A cysteine in a surface loop, followed by an isoleucine and a short strand, marked the binding site on the target, a rhamnan synthesis F family protein from Brachyspira (possibly a single domain of it). The binder was a nanobody. All complexes were modeled, so the structures and outcomes below are predictions rather than measurements.

Target sequence: MKRLAIFAGYDKDNIIDDYVVYYIKELKKVADIVYVCNCNMLESELDKISSYCIHIINGRHGEYDFGSYKRGFIYVRNNKIIFDYDYLLLCNDSNFGPFIPFENMF

Starting nanobody: QVQLQESGGGLVQAGGSLRLSCAASGSVRSFNTMTWYRQAPGKQREWVATMNASGDARYASSVEGRFTLSRDNAKNTVYLQMNSLKPEDTAVYYCNLNSRGKDYWGQGTQVTVSS

Predicted complex (target, then binder):
């Protein structure tokens, strides 16, 4: 069972907090991750999570989390990535999914 | 500032093998995701395989078990070993480097599998 997660990333200071890194590490255990920012995340901060993601889209688009989910979805659809997955997870840093097994959410 | 060069394409009979290379040069970072895509004439580009920055590999279901990614970090090069090739694998194969949210593309290498 293959899961694809689109993670909406945002930080007013363009950093990735330790708790977000922890969340991404746990999410990688159950899903492949496309990380999509809605800010100009510092490149050195992206290094904290790049090992856990299959793709990163950086930059401010101004459309909140739905804008990030849209951009991630367009990427995986237009490259036929989505068709190799059974589940799509839409996540952000306020979602503590590792506390609940993700396969039970779908 | 980053350039990608694919090589190793060619003509091969069905059941044969090819090894594609994607060499990155310029301002290459150590935290990269390298992806192979392919596109046949008149078709949408499709994902083939991805190796993330930690070296974990993922494959499209159409190639899983037949294609294998490997990486030589000293040469900033990713290899795609393609075994048991089928005519439907015929396409231009493109390498992509996703580094810190930026995408770099090679020009592509043609793979043609004859029956």
């Amino acid at each position: 069972m293959k899961r694809l997660a689109i993670f909406a990333g945002y930080d007013k200071d363009n950093i990735i907090d330790d708790y977000v890194v922890y969340y991404i590490k746990e999410l990688k255990k159950v899903a492949d991750i496309v990380y999509v920012c809605n800010c100009n995340m510092l490149e050195s901060e992206l290094d904290k999570i790049s090992s856990y993601c299959i793709h990163i889209i950086n930059g401010r688009h101004g459309e909140y989390d739905f804008g990030s989910y849209k951009r991630g979805f367009i990427y995986v659809r237009n490259n036929k990535i989505i068709f190799d997955y059974d589940y799509l997870l839409l996540c952000n840093d306020s979602n503590f999914g590792p506390f609940i097994p993700f396969e039970n959410m779908f | 500032q980053v350039q990608l060069q694919e090589s190793g394409g060619g003509l091969v009979q069905a059941g044969g093998s090819l090894r594609l290379s994607c060499a990155a040069s310029g301002s290459v970072r150590s935290f990269n995701t390298m992806t192979w895509y392919r596109q046949a004439p008149g078709k949408q580009r499709e994902w083939v395989a991805t190796m993330n920055a930690s070296g974990d590999a993922r494959y499209a279901s159409s190639v899983e078990g037949r294609f294998t990614l490997s990486r030589d970090n000293a040469k900033n090069t990713v290899y795609l070993q393609m075994n048991s090739l089928k005519p439907e694998d015929t396409a231009v194969y493109y390498c992509n480097l996703n580094s810190r949210g930026k995408d770099y593309w090679g020009q592509g290498t043609q793979v043609t599998v004859s029956s």

Residues were numbered sequentially along each chain, not by an antibody scheme. Each trial mutated the incumbent, the best design up to that point, and was compared with it.

## Trial 1: CDR1

If the binder received asparagine in place of Arg29 and lysine in place of Phe31, binding was predicted to improve. Arg29 had made no stable contact, whereas Asn29 grazed the target's helical Asp47. Lys31 rested against that aspartate as Phe31 had. A positive side chain may have been a better neighbor for the acid than an aromatic ring, although no salt bridge appeared. Both mutations were carried forward.

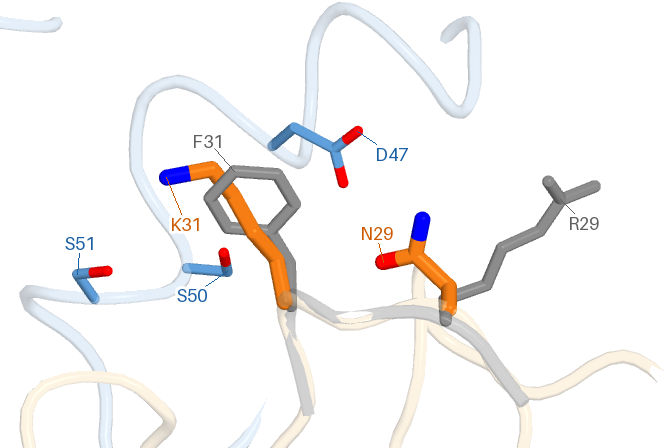
Lysine in place of Phe31 and asparagine in place of Arg29 near target Asp47, Ser50 and Ser51, with old side chains gray, new ones orange and target residues blue. These views use one predicted model apiece and draw its polar contacts as dashes; the text counts only contacts that most of the models share.

## Trial 2: CDR2 and CDR3

Checked in silico, tyrosine in place of Arg58 with threonine in place of Asn98 looked like a downgrade. Arg58 had formed a salt bridge with target Asp32, despite lying near the like-charged Lys28; tyrosine merely packed against Asp32 and Ile54. Asn98 had leaned on target His55 and hydrogen-bonded to the Ile56 backbone, but threonine only brushed them. Either lost polar interaction could have explained the decline, and the incumbent stayed.

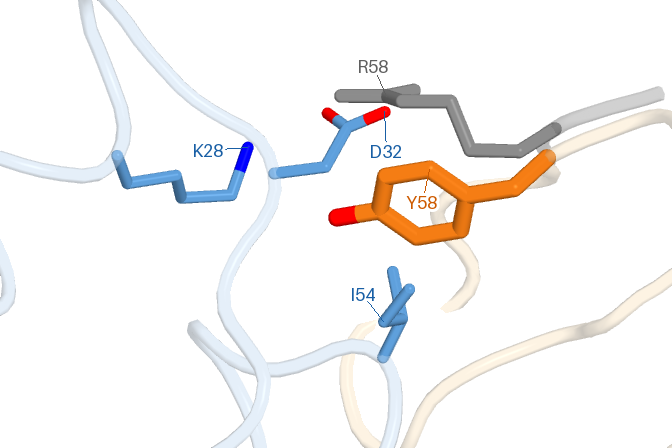
Tyrosine in place of Arg58, with target Lys28, Asp32 and Ile54.

## Trial 3: CDR2 and CDR3

When threonine in place of Arg58 and lysine in place of Arg100 were applied, the modeled hold on the target weakened sharply. Short, neutral Thr58 could not sustain the salt bridge with target Asp32. Lys100 still lay against target Glu43 but lacked the arginine's bridges to Glu43 and Asp47. Charge pairing thus disappeared in both loops, and the effects could not be separated. Neither mutation was kept.

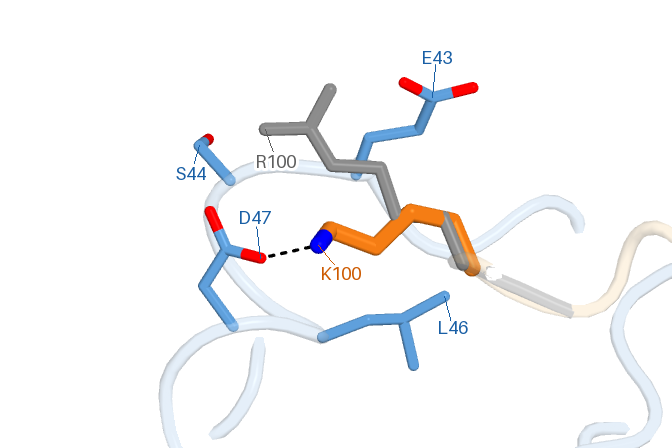
Lysine in place of Arg100, with target Glu43, Leu46 and Asp47.

## Trial 4: CDR1 and CDR2

With phenylalanine in place of Thr33 and glycine in place of Ser54, binding was expected to stay about the same. Thr33 had only skimmed the target loop, while the ring covered Ser50, Cys53, Ile54, His55 and Ile56. Binder position 54 touched target Ser51 lightly before and after. The contacts did not explain why the broader packing brought no net gain, and the incumbent stood.

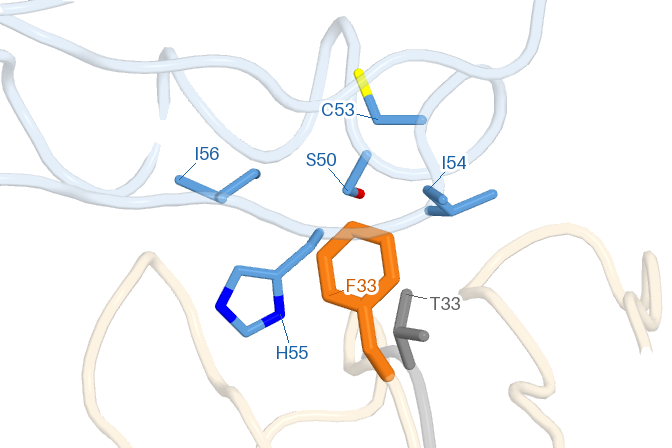
Phenylalanine in place of Thr33, with target Ser50 and Cys53 through Ile56.

## Trial 5: CDR1 and CDR3

Histidine in place of Asn29 with lysine in place of Arg100 came out of the computation as a downgrade. His29 turned a glancing contact with target Asp47 into a hydrogen bond. Lys100 bridged to target Glu43 but not to Asp47, whereas arginine had engaged both. Lysine here had now appeared in two weaker variants, though never alone. The pair was discarded.

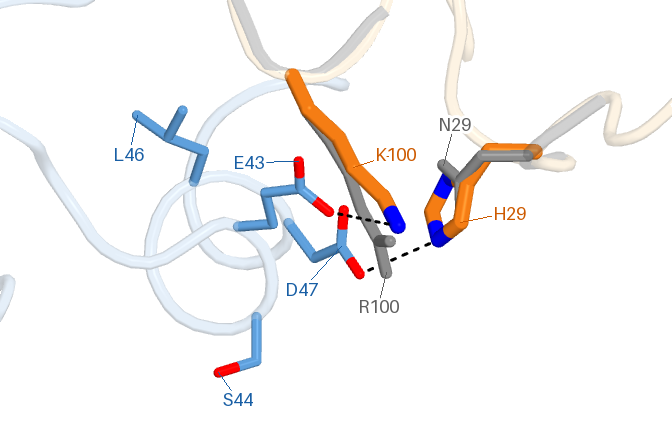
Lysine in place of Arg100 and histidine in place of Asn29, with target Glu43, Leu46 and Asp47.

## Trial 6: CDR1 and CDR2

Once glutamate in place of Thr33 and tyrosine in place of Asn52 were applied, predicted binding fell steeply. The variant could not be placed reliably on the target. In the incumbent, Thr33 lay beside target Cys53 and Ile54, and Asn52 hydrogen-bonded to the backbone of target Ser51. Burying a carboxylate against that largely nonpolar patch was a plausible but unconfirmed cause. The incumbent remained.

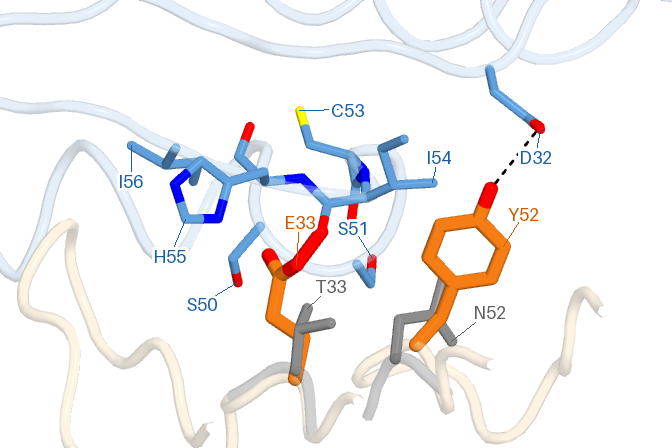
Tyrosine in place of Asn52 and glutamate in place of Thr33, with target Ser50, Ser51, Cys53 and Ile54.

## Trial 7: CDR2 and CDR3

If aspartate was introduced in place of Ser54 and leucine in place of Gly101, binding was predicted to weaken greatly. Asp54 gained a salt bridge with target Lys28. Gly101 had sat lightly against target Leu46 and Ile56 through Asn58, but leucine packed on Glu43 instead, and the binder's Lys102 lost its bridge to that glutamate. The shift suggested that there was little room for a side chain at position 101. Both mutations were dropped.

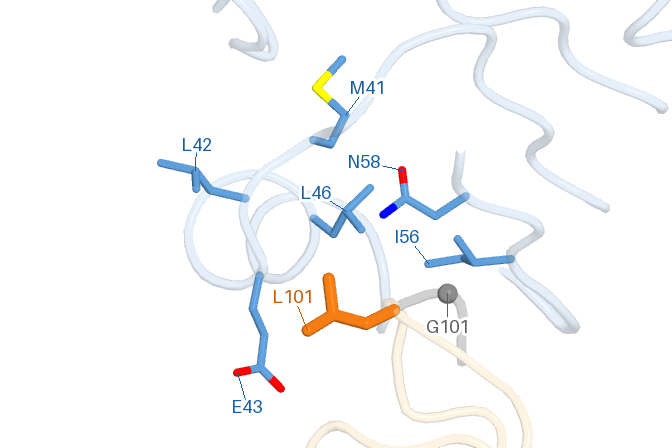
Leucine in place of Gly101, with target Glu43, Leu46, Ile56 and Asn58.

## Trial 8: CDR2 and CDR3

Evaluated in silico, asparagine in place of Arg58 with glutamine in place of Asp103 looked like a major downgrade. Asn58 scarcely reached target Asp32, and the salt bridge was gone. Gln103 sat more closely against target His55 than aspartate had, and binder Glu46 gained a bridge to target Lys80, but these did not compensate. Every replacement of Arg58 had accompanied a decline, suggesting that its reach and charge mattered. The incumbent was retained.

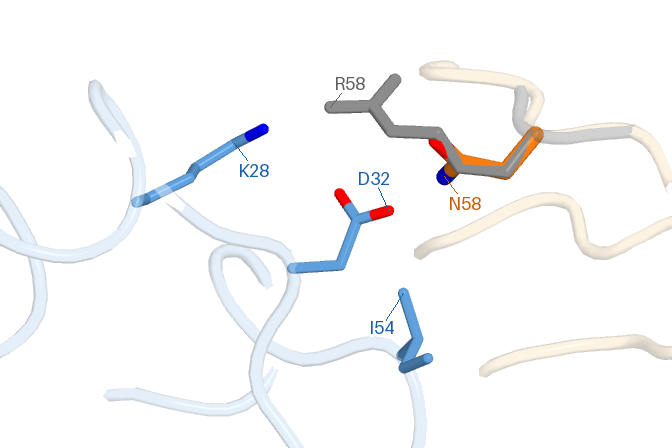
Asparagine in place of Arg58, with target Lys28, Asp32 and Ile54.

## Trial 9: CDR2 and CDR3

When leucine in place of Asn52 and glycine in place of Arg100 were applied, the modeled association strengthened. Leu52 traded a hydrogen bond to the target's Ser51 backbone for nonpolar packing on Cys53 and Ile54. Gly100 gave up the salt bridges to target Glu43 and Asp47, and binder Lys102 lost its bridge too, but binder Asn29 now hydrogen-bonded to both acids. The bridges were apparently dispensable when another donor took over. This pair entered the incumbent.

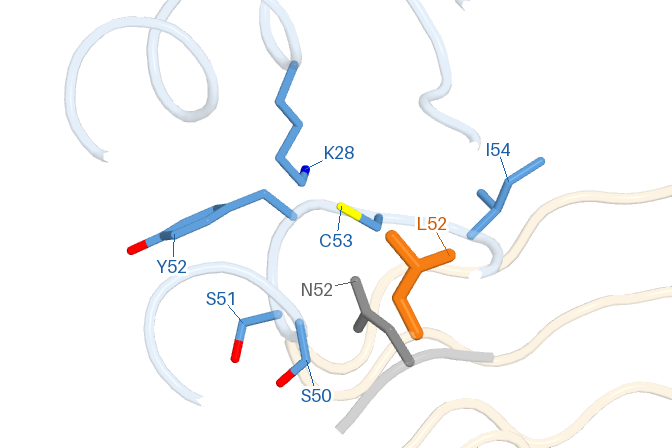
Leucine in place of Asn52, with target Ser51, Cys53 and Ile54.

## Trial 10: CDR1 and CDR3

With tyrosine in place of Asn29 and phenylalanine in place of Asp103, binding was expected to weaken greatly. Tyr29 found no stable contact, forfeiting the hydrogen bonds to target Glu43 and Asp47, and binder Lys31 also left Asp47. Phe103 settled on target His55, while binder Asn98 exchanged its packing on that histidine for a hydrogen bond. Disengagement of CDR1 from the acidic helix was a likely contributor. Neither mutation was adopted.

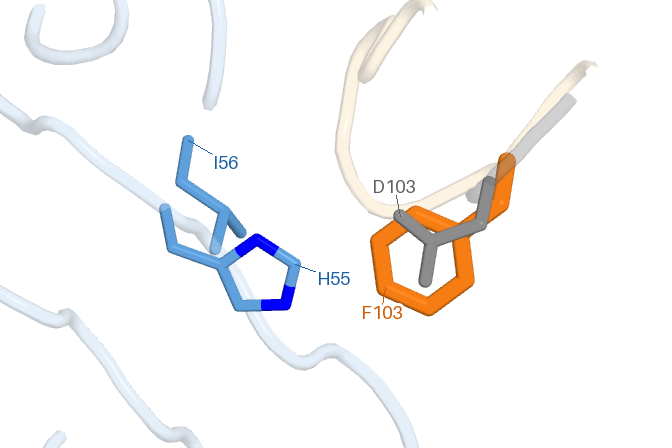
Phenylalanine in place of Asp103, with target His55 and Ile56.

## Trial 11: CDR1

Isoleucine in place of Thr33 with alanine in place of Met34 looked like an upgrade in silico. Thr33 had by then packed only on target Ile54, whereas isoleucine spanned Ser50 and Cys53 through Ile56. Binder Ala53 also gained a backbone-to-backbone hydrogen bond with target Ser50. Position 34 made no stable target contact in either form, so any effect was probably indirect. Phenylalanine had covered the same patch without benefit, hinting that shape or the surrounding residues mattered as well. Both mutations were carried forward.

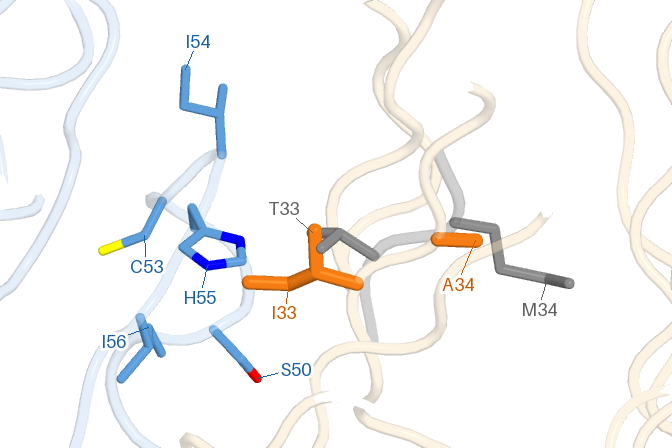
Isoleucine in place of Thr33 and alanine in place of Met34, with target Ser50 and Cys53 through Ile56.

## Trial 12: CDR1 and CDR3

Applying valine in place of Ile33 and serine in place of Gly101 weakened the predicted interaction. Valine, one carbon smaller, retained packing only on target Ile54. Gly101 had formed a backbone-to-backbone hydrogen bond with target Asn58, which serine replaced with simple packing. Reduced nonpolar coverage and a disturbed backbone fit were both plausible costs. The incumbent held.

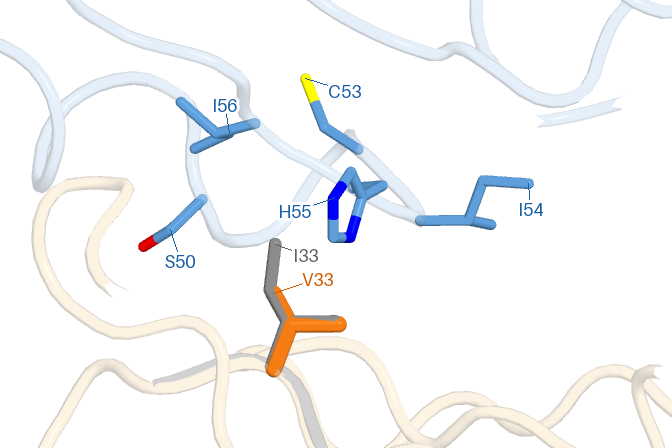
Valine in place of Ile33, with target Ser50 and Cys53 through Ile56.

## Trial 13: CDR2

If serine was introduced in place of Leu52 and asparagine in place of Ser54, binding was predicted to change little. Leucine had covered target Ser51 through Ile54; serine kept the Ser51 contact and hydrogen-bonded to the Cys53 backbone. Asn54 preserved the bond to the target's Ser51 backbone and added one through its own main chain. Polar contacts seemed to offset the lost packing, and the incumbent was unchanged.

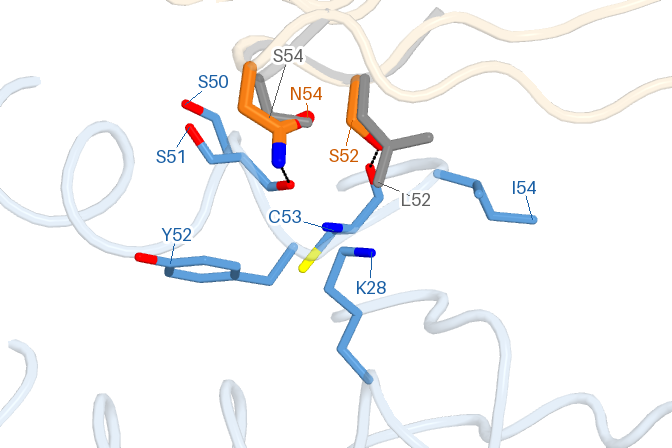
Serine in place of Leu52 and asparagine in place of Ser54, with target Ser51 through Ile54.

## Trial 14: CDR1 and CDR2

Checked computationally, arginine in place of Asn29 with glutamine in place of Leu52 looked like an even trade. Arg29 replaced the hydrogen bonds to target Glu43 and Asp47 with salt bridges. Gln52 still packed on target Cys53 and Ile54, and hydrogen-bonded to Lys28 and the Tyr52 and Cys53 backbones. Binder Lys31 lost its backbone bond to target Ser50. The cost of stripping water from the new polar groups may have canceled their benefit. The incumbent stayed.

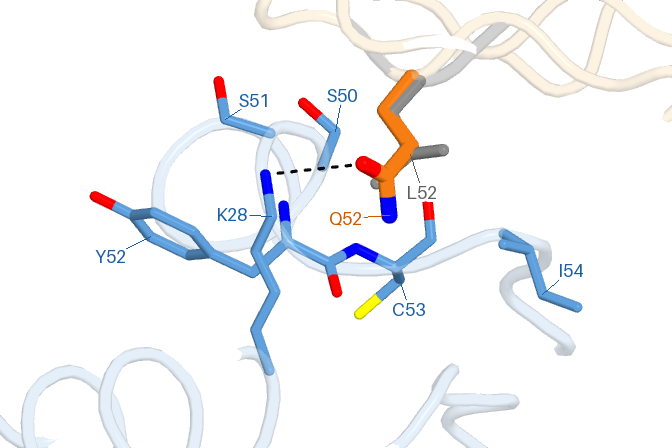
Glutamine in place of Leu52, with target Lys28 and Tyr52 through Ile54.

## Trial 15: CDR1

When leucine in place of Lys31 and arginine in place of Ile33 were applied, modeled binding dropped markedly. Leu31 lost the contacts with target Asp47 and Ser50, and binder Asn29 released both acids. Arg33 still lay across target Cys53 through Ile56 and hydrogen-bonded to Ser50, but had no salt-bridge partner. An unpaired charge on this patch, as with glutamate earlier, or a nonpolar residue beside Asp47 could have been responsible. The pair was rejected.

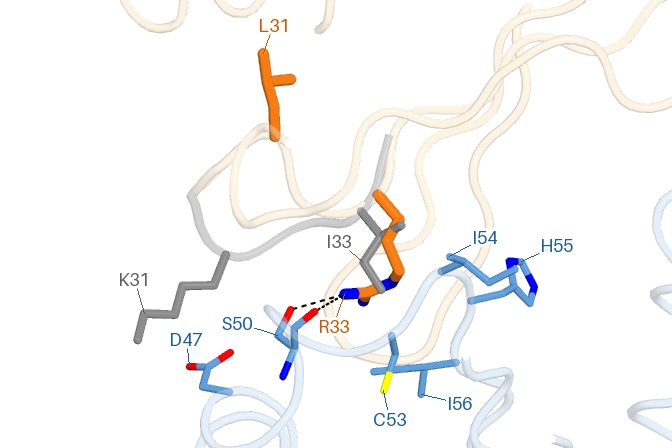
Arginine in place of Ile33 and leucine in place of Lys31, with target Asp47, Ser50 and Cys53 through Ile56.

## Trial 16: CDR2

With phenylalanine in place of Leu52 and asparagine in place of Ser54, binding was expected to remain about level. The ring kept leucine's packing on target Ser51 through Ile54 and extended to Lys28. Asn54 bonded to target Ser51 through its own backbone. Position 52 thus appeared to accommodate small, polar and aromatic side chains alike. The incumbent was kept.

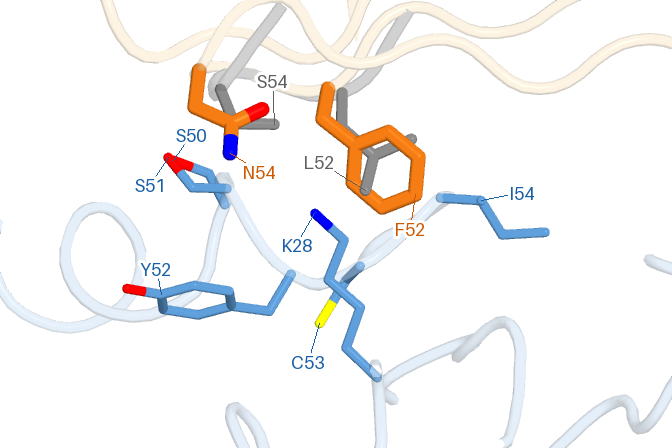
Phenylalanine in place of Leu52 and asparagine in place of Ser54, with target Lys28 and Ser51 through Ile54.

## Trial 17: CDR3

Arginine in place of Asn98 with arginine in place of Gly100 looked like a severe downgrade in silico. No dependable binding arrangement emerged. Asn98 had fitted against target His55 and Ile56, bonding to the latter's backbone, while Gly100 grazed Glu43, Leu46 and Asn58. Because earlier incumbents had accommodated Arg100, crowding at position 98 was the likelier explanation, though it was not isolated. Neither mutation was kept.

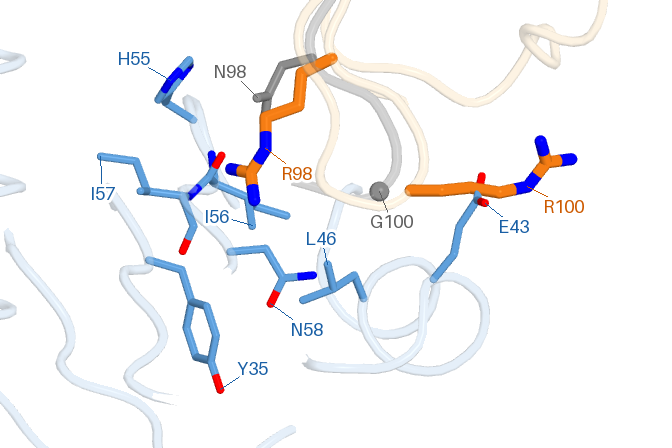
Arginine in place of Asn98 and of Gly100, laid onto the earlier design's pose, with target Glu43, His55, Ile56 and Asn58.

## Final design and target preferences

The best design came from trial 11 and carried Asn29, Lys31, Ile33, Ala34, Leu52 and Gly100. It was predicted to bind far better than the starting nanobody, with a confidently modeled interface.

Final nanobody: QVQLQESGGGLVQAGGSLRLSCAASGSVNSKNIATWYRQAPGKQREWVATMLASGDARYASSVEGRFTLSRDNAKNTVYLQMNSLKPEDTAVYYCNLNSGGKDYWGQGTQVTVSS

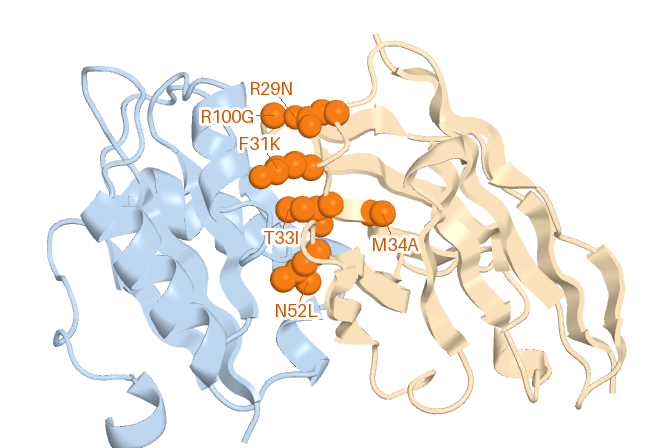
The final complex, with the target pale blue, the binder pale orange and side chains that differ from the start as orange spheres.

The predictions favored a nonpolar center with polar anchors around it, although paired mutations left individual contributions uncertain. Isoleucine at binder position 33 suited the patch formed by target Ser50 and Cys53 through Ile56. At the target's acidic helix, the models favored a donor at position 29 that reached Glu43 and Asp47, with Lys31 alongside. They also favored Arg58 opposite target Asp32, a compact Asn98 against the Ile56 backbone, and glycine at 101 beside target Asn58. Position 100 needed no side chain in the final context, and position 52 was permissive.

The unmutated framework supplied further modeled contacts, with binder Tyr37, Gln44, Arg45, Trp47 and Ser61 hydrogen-bonding across target Tyr75 to Asp84. The predictions argued against charge at binder position 33, tyrosine at 29, leucine at 31, neutral replacements at 58, lysine at 100 and any added bulk at 98 or 101. Replacements of Asp103 also appeared only in much weaker predicted binders, so the models gave no support for changing it.